User: The target is an ArsR family transcriptional regulator from Sebaldella termitidis.

Target sequence: MEQILGEKMINKKEITELAELFKIFSSETRLKILYLLIDTEMCVHDIAKLINMNQSAVSHQLAVLREAHLVRYERKGRVLFYSLKKSYVRKVLTQIIETKNSEVEK

Starting nanobody, numbered sequentially: EVQLQASGGGLVQAGGSLRLSCAASRSTFGTLVQGWYRQAPGKQRELVASIYIFGQTDYPDSVKGRFAISRDNAENTVYLQMNSLKPEDTAVYYCNTLGGRGRTFWGQGTQVTVSS

Backbone model:
């Protein structure tokens, strides 16, 4: 396989979609929510407690994430459990954090 | 698999201070809550400090203002600073970690004895 730089051309539509994705990631609150969902599913109550926000504020942010197709929910009894919809979100978040930690040491 | 090791206990006079450490064998990425618990003989284990994934801390009234939990993610270590110690603080102290899938990991306890 050739190196990433020479393997694929990115088109204008893909660049626009990438820009929209980073707009979603630009929120501290949304990043915290996505980070909590990396390895598990969670209801609004638990997310709200872990990020120290009221439930209605968390629900608003989850709606933004759901409209961006980054999270989904599943009903279990009377409670909605949210999880990541896109597997690449885990990789992006973990890779960026790990890379930044290594560069800080330099 | 995370292994936890609590240390720093000992004998101290009332009014004194101790600092407990809880070292993790691996990075605690994905940890939701880390906590310190204590258990005196014949009593139930009780929570004395929590630190949440984004840094919020919480304490029961019995230790609020005297105990402080902190975390050093670079060293994978959680601390409990205990000040103004009282004989009623005598117990075995345990640390734990709650992960994202509801998995709880407990460390070995460390004895704290506060003499009058």
């Amino acid at each position: 396989m050739e190196q990433i730089l020479g393997e694929k051309m990115i088109n204008k539509k893909e660049i626009t979609e990438l820009a929209e994705l980073f707009k979603i990631f630009s929120s501290e609150t949304r990043l915290k929510i996505l980070y909590l969902l990396i390895d598990t599913e969670m209801c609004v109550h638990d997310i709200a407690k872990l990020i120290n926000m009221n439930q209605s504020a968390v629900s608003h942010q989850l709606a933004v994430l759901r409209e961006a197709h980054l999270v989904r929910y599943e009903r279990k009894g009377r409670v909605l459990f949210y999880s990541l919809k896109k597997s690449y979100v885990r990789k992006v978040l973990t890779q960026i954090i790990e890379t930044k930690n290594s560069e800080v040491e330099k | 698999e995370v292994q936890l090791q609590a240390s720093g206990g000992g004998l101290v006079q009332a009014g004194g201070s101790l600092r407990l450490s809880c070292a993790a064998s691996r990075s605690t990425f994905g940890t939701l809550v880390q906590g310190w618990y204590r258990q005196a003989p014949g009593k139930q284990r009780e929570l004395v400090a929590s630190i949440y994934i984004f840094g919020q801390t919480d304490y029961p009234d019995s230790v609020k203002g005297r105990f402080a939990i902190s975390r050093d993610n670079a060293e994978n270590t959680v601390y409990l600073q205990m000040n103004s110690l009282k004989p009623e603080d005598t117990a075995v102290y345990y640390c734990n970690t709650l992960g994202g899938r509801g998995r709880t990991f407990w460390g070995q306890g460390t004895q704290v004895t506060v003499s009058s």

Model: All structures and effects of sequence changes here are inferred from computed predictions, not measured.

User: What's the verdict on L32F in the binder?

Model: Favourable: predicted binding improves, and this mutant becomes the current lead. In CDR1, the leucine rests against the target's M42 and L50. Phenylalanine keeps both and also reaches L36 and T40, so its broader ring probably covers more of this largely hydrophobic patch.

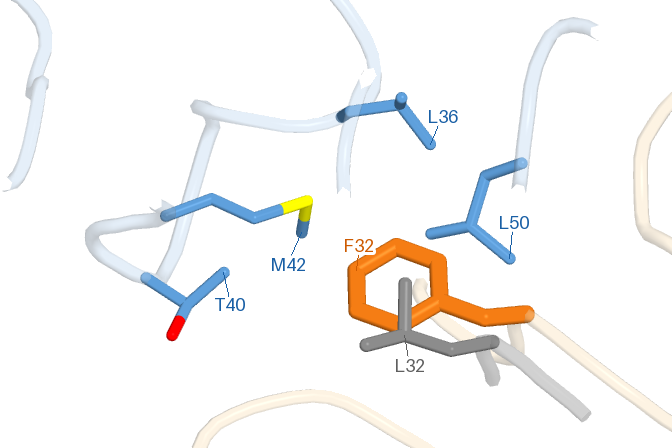
L32F beside target L36, T40, M42 and L50, with the old side chain gray, the new one orange and target residues blue. Only one of the repeated predictions is pictured each time, with dashes for its possible hydrogen bonds; the description keeps to bonds found in a majority of the models.

User: Does binding survive F32V intact?

Model: No, it is predicted to weaken sharply. The ring lies against target L36, T40, M42 and L50, whereas with valine the binder has no reliable placement. Valine is hydrophobic too, but it is short and branches next to the backbone, which may keep it from filling the space.

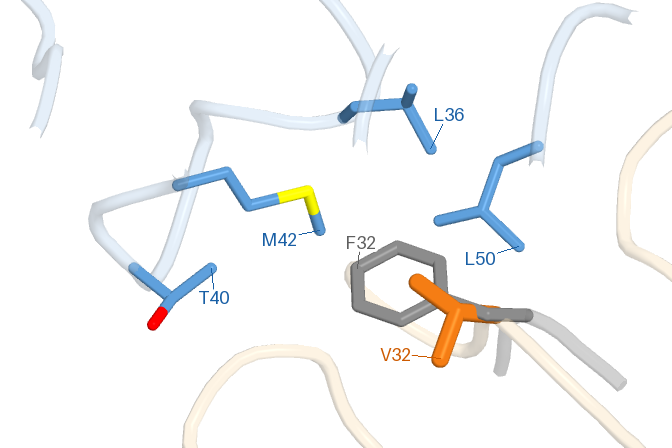
F32V with target L36, T40, M42 and L50.

User: After T31V+F32L+R101S, does the binder attach better than the current lead?

Model: No, it is expected to attach less well. Binder T31 has no stable contact, and R101 in CDR3 only grazes target D39 and T40. Giving up the F32 ring is a plausible cost, but the mutant's position on the target is uncertain, and the three changes can't be separated.

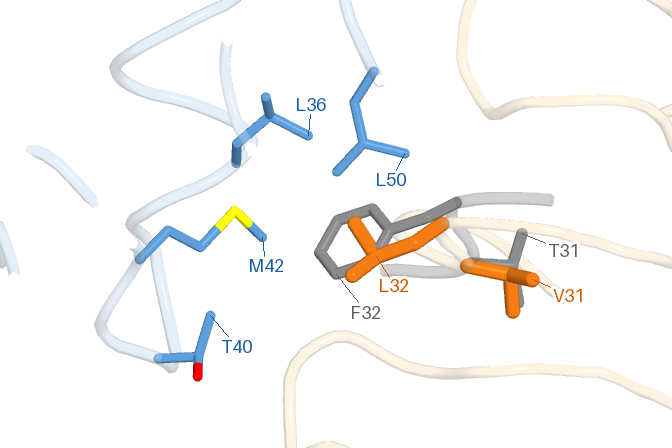
F32L and T31V with target L36, T40, M42 and L50.

User: How does F32V+I53L+G100N fare?

Model: Unfavourably, with much weaker predicted binding and no dependable bound structure. In the current lead, I53 in CDR2 sits against target Y35 and L36, while G100 in CDR3 brushes T40. F32V is very damaging alone, so this says little about the other two changes.

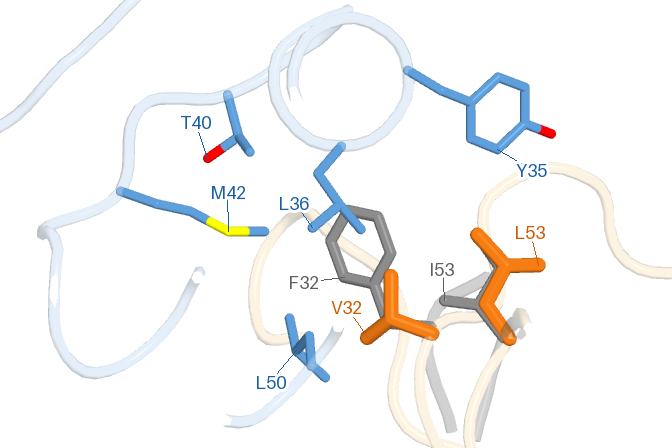
F32V and I53L with target Y35, L36, T40, M42 and L50.

User: Does binding hold up under F54I+G100R+R101H?

Model: No, it falls steeply in the prediction, and the binder finds no convincing fit. F54 in CDR2 nestles against target K32, L36 and I51, whereas the two CDR3 residues make only glancing contact. Losing that flat ring is a natural suspect, though F54I isn't tested alone.

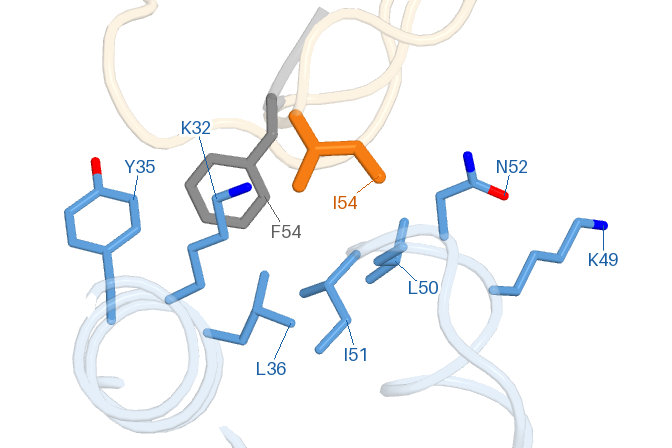
F54I laid onto the earlier design's pose, near target K32, Y35, L36 and I51.

User: With Y52D, does the binder hold the target better?

Model: No, its predicted hold is far weaker. The binder's Y52, in CDR2, leans on target K49. Aspartate might seem a good partner for lysine, yet no trustworthy complex emerges. The ring probably supplies packing against the lysine that a short, charged side chain cannot.

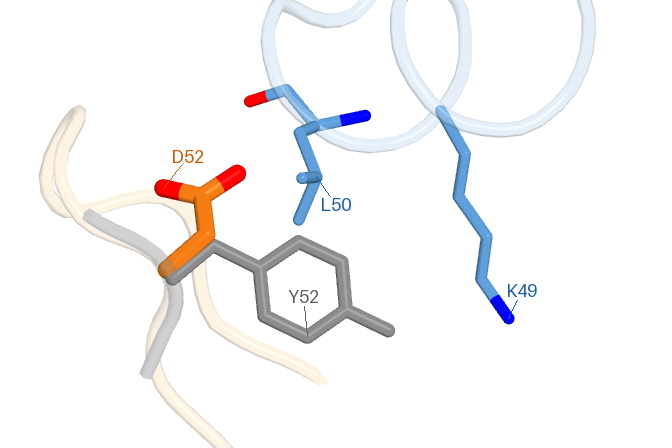
Y52D laid onto the earlier design's pose, beside target K49 and L50.

User: What's the verdict on F29W?

Model: Neutral. Predicted binding is about unchanged, so the current lead stays. F29 in CDR1 touches target Y35 and T94, and tryptophan keeps Y35 while trading T94 for I97. The larger ring seems to exchange one contact for another without adding anything useful.

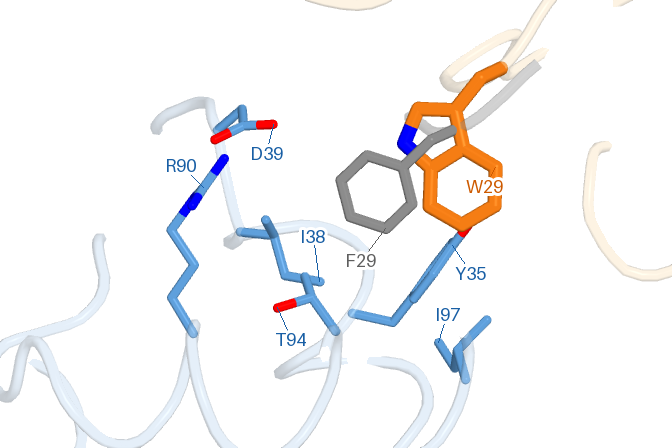
F29W among target residues including Y35, T94 and I97.

User: Does binding come through Q56H intact?

Model: Yes, and it is predicted to improve greatly. This mutant, carrying L32F+Q56H, is now the current lead. Glutamine and histidine at this CDR2 position both pack against target N52, so the contacts don't explain the gain. A stiffer ring that can still form hydrogen bonds may suit this polar spot.

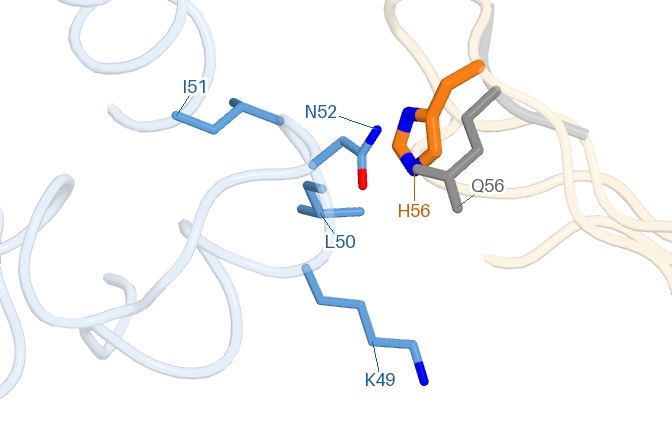
Q56H with target K49, L50, I51 and N52.

User: After F54W, does the binder attach better than before?

Model: No, it is modelled as attaching far less well. In the current lead, F54 fits among target K32, Y35, L36 and I51, but with tryptophan the binding arrangement is unresolved. Being aromatic is apparently not enough: this site seems to need something close to phenylalanine's size and shape.

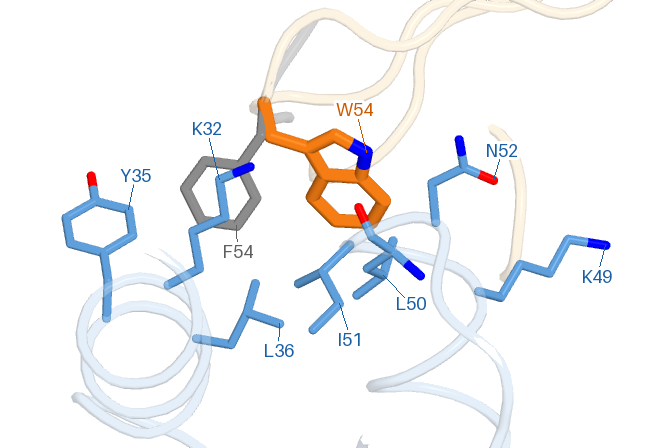
F54W laid onto the earlier design's pose, near target K32, Y35, L36 and I51.

User: What's the call on F29L+F32Y+I53F?

Model: Unfavourable, with far weaker binding expected and no reliable placement. Binder F29 now only skims target Y35, but F32 and I53 both press on L36. Enlarging the two together could crowd that area, although no single change can be blamed.

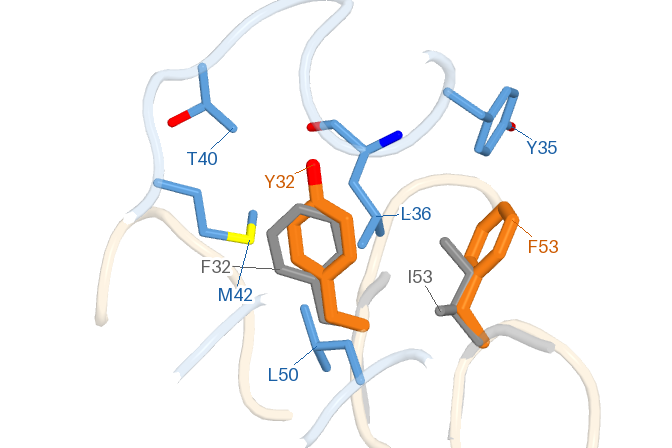
F32Y and I53F with target Y35, L36, T40, M42 and L50.

User: Does binding survive R101G?

Model: Yes, essentially intact in the prediction, and the current lead stays. Arginine only grazes target D39 and T40, and glycine still brushes T40. Despite the nearby acidic residue, the arginine's positive charge appears to contribute little.

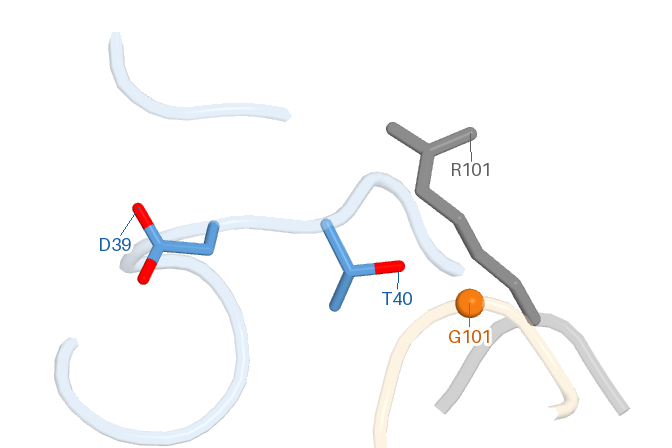
R101G beside target D39 and T40.

User: Does F32I make the binder attach better?

Model: No, predicted attachment is much poorer. The ring's packing on target L36, T40, M42 and L50 dwindles to faint contact with L36 and L50. Isoleucine, like valine, branches right beside the backbone, which suggests that this shape fits the patch badly.

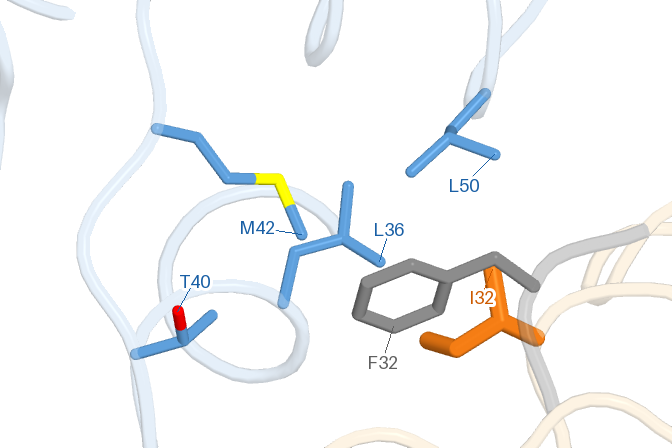
F32I with target L36, T40, M42 and L50.

User: What's the verdict on F32L+G99F+G100K?

Model: Favourable: computed binding improves, and this mutant takes over as the current lead, keeping H56. Leucine at binder position 32 retains target M42 and L50 but gives up L36 and T40. K100, where glycine made no lasting contact, now packs on those same residues and hydrogen bonds to the backbone of target Y35, L36 and I38.

These lie where a helix ends, and exposed carbonyl oxygens at such places suit lysine's positive tip. Neither glycine nor phenylalanine at binder position 99 makes steady contact. Lysine looks the likeliest contributor, but this mutant alone can't establish that.

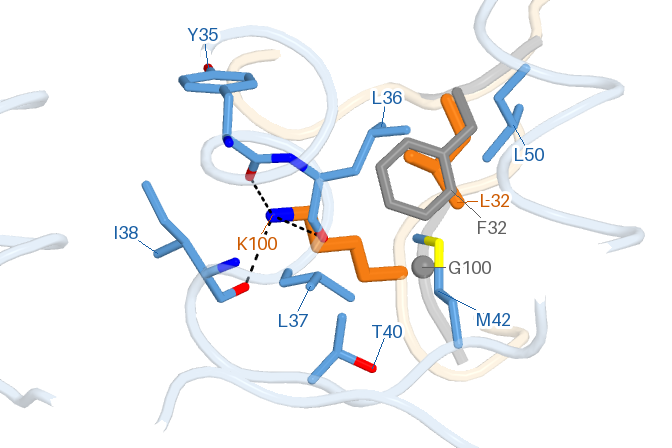
F32L and G100K with target Y35, L36, I38, T40, M42 and L50.

User: Is binding preserved with G30T?

Model: Yes, it is predicted to stay about the same, and the change isn't kept. Glycine and threonine at this CDR1 position both just skim target Y35, so there seems to be room for a small side chain but little to gain.

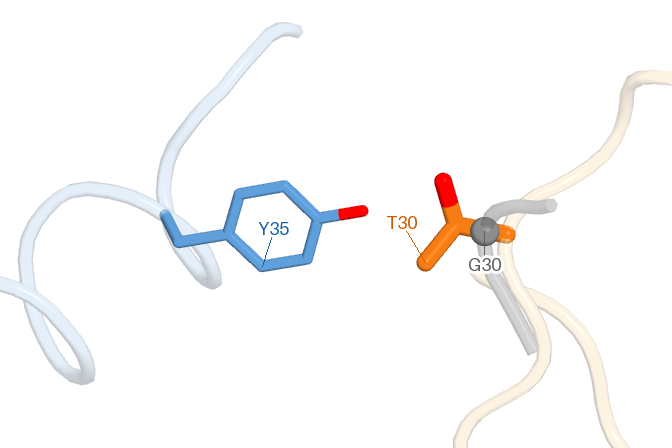
G30T beside target Y35.

User: After Y52S, is the binder's grip any better?

Model: No, the modelled grip is weaker. Tyrosine packs on target K49 and L50, while serine instead hydrogen bonds to the L50 backbone. Binder H56 gains a hydrogen bond to target N52 but loses its packing on L50 and the bond it makes to the K49 backbone in the current lead. Binder I53 also loses target L36. The ring therefore seems to support its neighbours, and the new polar contacts don't compensate.

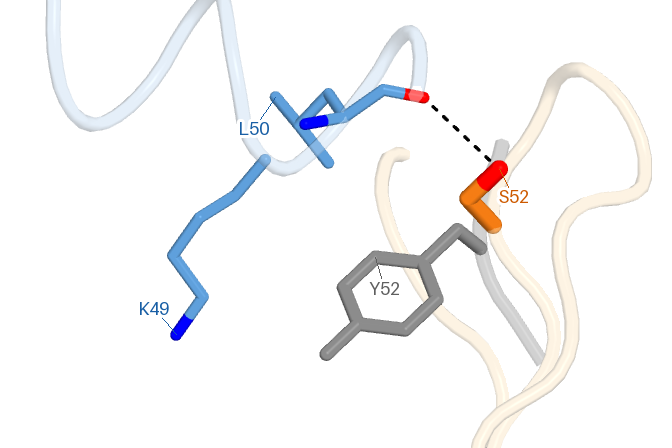
Y52S beside target K49 and L50.

User: How does F29Y+G30F+K100T come out?

Model: Unfavourably, with weaker predicted binding. Binder Y29 loses the light touch F29 has on target Y35, while F30 gains packing on Y35 and I38. T100 merely brushes target D39 and T40, without lysine's backbone hydrogen bonds. That loss may outweigh the new packing, though the changes are tested only together.

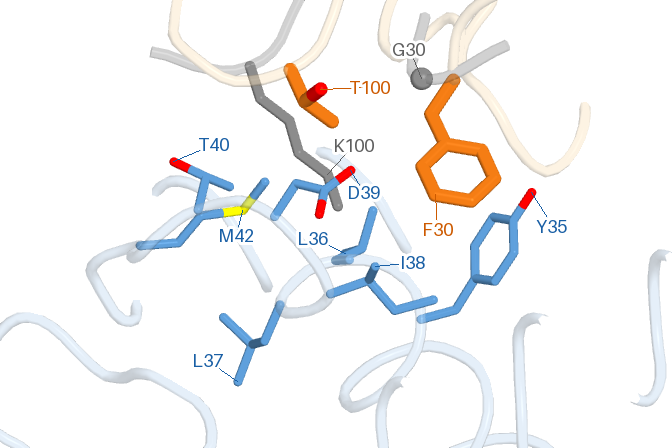
K100T and G30F with target Y35, L36, I38, D39 and T40.

User: Does binding withstand L32Y?

Model: No, it is expected to weaken. Tyrosine keeps leucine's contacts with target M42 and L50, adds packing on L36 and hydrogen bonds to the L36 backbone. However, binder K100 loses its bond to the target's Y35 backbone, and H56 loses its hold on K49 and L50. Tyrosine may compete with the lysine around L36 and shift the binder, so a local gain costs contacts elsewhere.

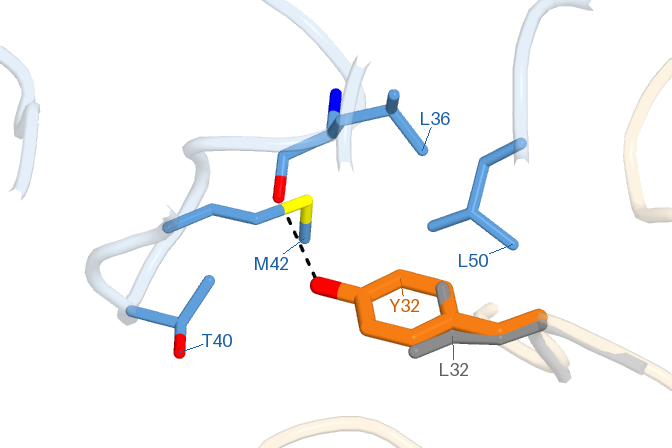
L32Y with target L36, T40, M42 and L50.

User: With K100I, does the binder attach better?

Model: No, it is predicted to attach far less well. Isoleucine makes only marginal contact with target L36, T40 and M42, and its side chain cannot replace lysine's hydrogen bonds to the Y35, L36 and I38 backbone. This single change shows that the current lead depends on K100, probably for both its reach and its charged tip.

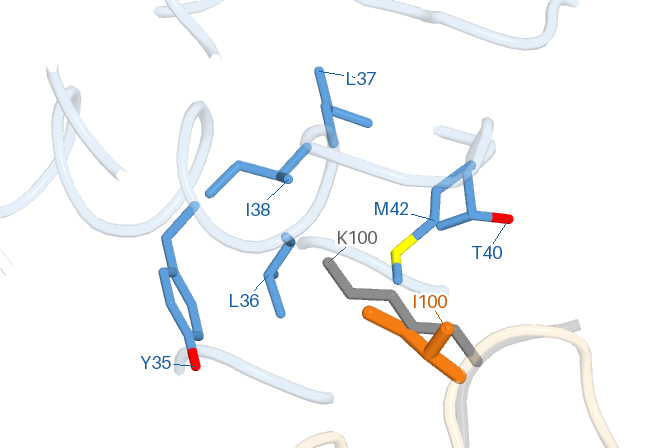
K100I with target Y35, L36, I38, T40 and M42.

User: Which design is best overall, and what does this target want from a binder?

Model: The best is the current lead, Q56H+G99F+G100K relative to the start, with position 32 back at leucine. Its interface is modelled with confidence, and its predicted binding is far better than the starting nanobody's.

Final sequence: EVQLQASGGGLVQAGGSLRLSCAASRSTFGTLVQGWYRQAPGKQRELVASIYIFGHTDYPDSVKGRFAISRDNAENTVYLQMNSLKPEDTAVYYCNTLFKRGRTFWGQGTQVTVSS

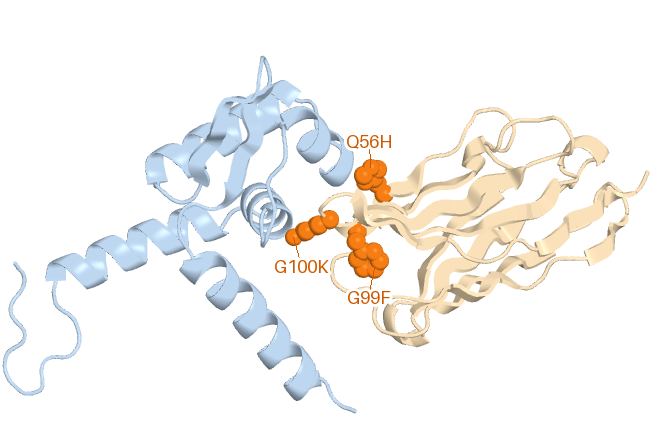
The whole final complex, with the target pale blue, the binder pale orange and side chains that differ from the start as orange spheres.

The predictions favour a hydrophobic centre flanked by hydrogen bonds to the target's backbone. In CDR2, they favour Y52 against target K49 and L50, F54 among K32, Y35, L36 and I51, and H56 beside N52, bonding to the K49 backbone. Binder I53 packs on target Y35 and L36, though it is never changed alone. In CDR3, they favour a long, positively charged K100 reaching the backbone of target Y35, L36 and I38.

At binder position 32, they favour a nonpolar side chain on target M42 and L50: phenylalanine beats leucine with glycine at binder position 100, while leucine serves alongside K100. Binder positions 29, 30 and 101 look more tolerant, although R101 bonds to the target's D39 backbone in the final model. The contribution of binder F99 remains unknown.

On the binder, the predictions argue against valine, isoleucine or tyrosine at 32, small polar residues at 52, tryptophan at 54 and isoleucine at 100. They also warn against adding a hydrogen bond at the expense of neighbouring contacts.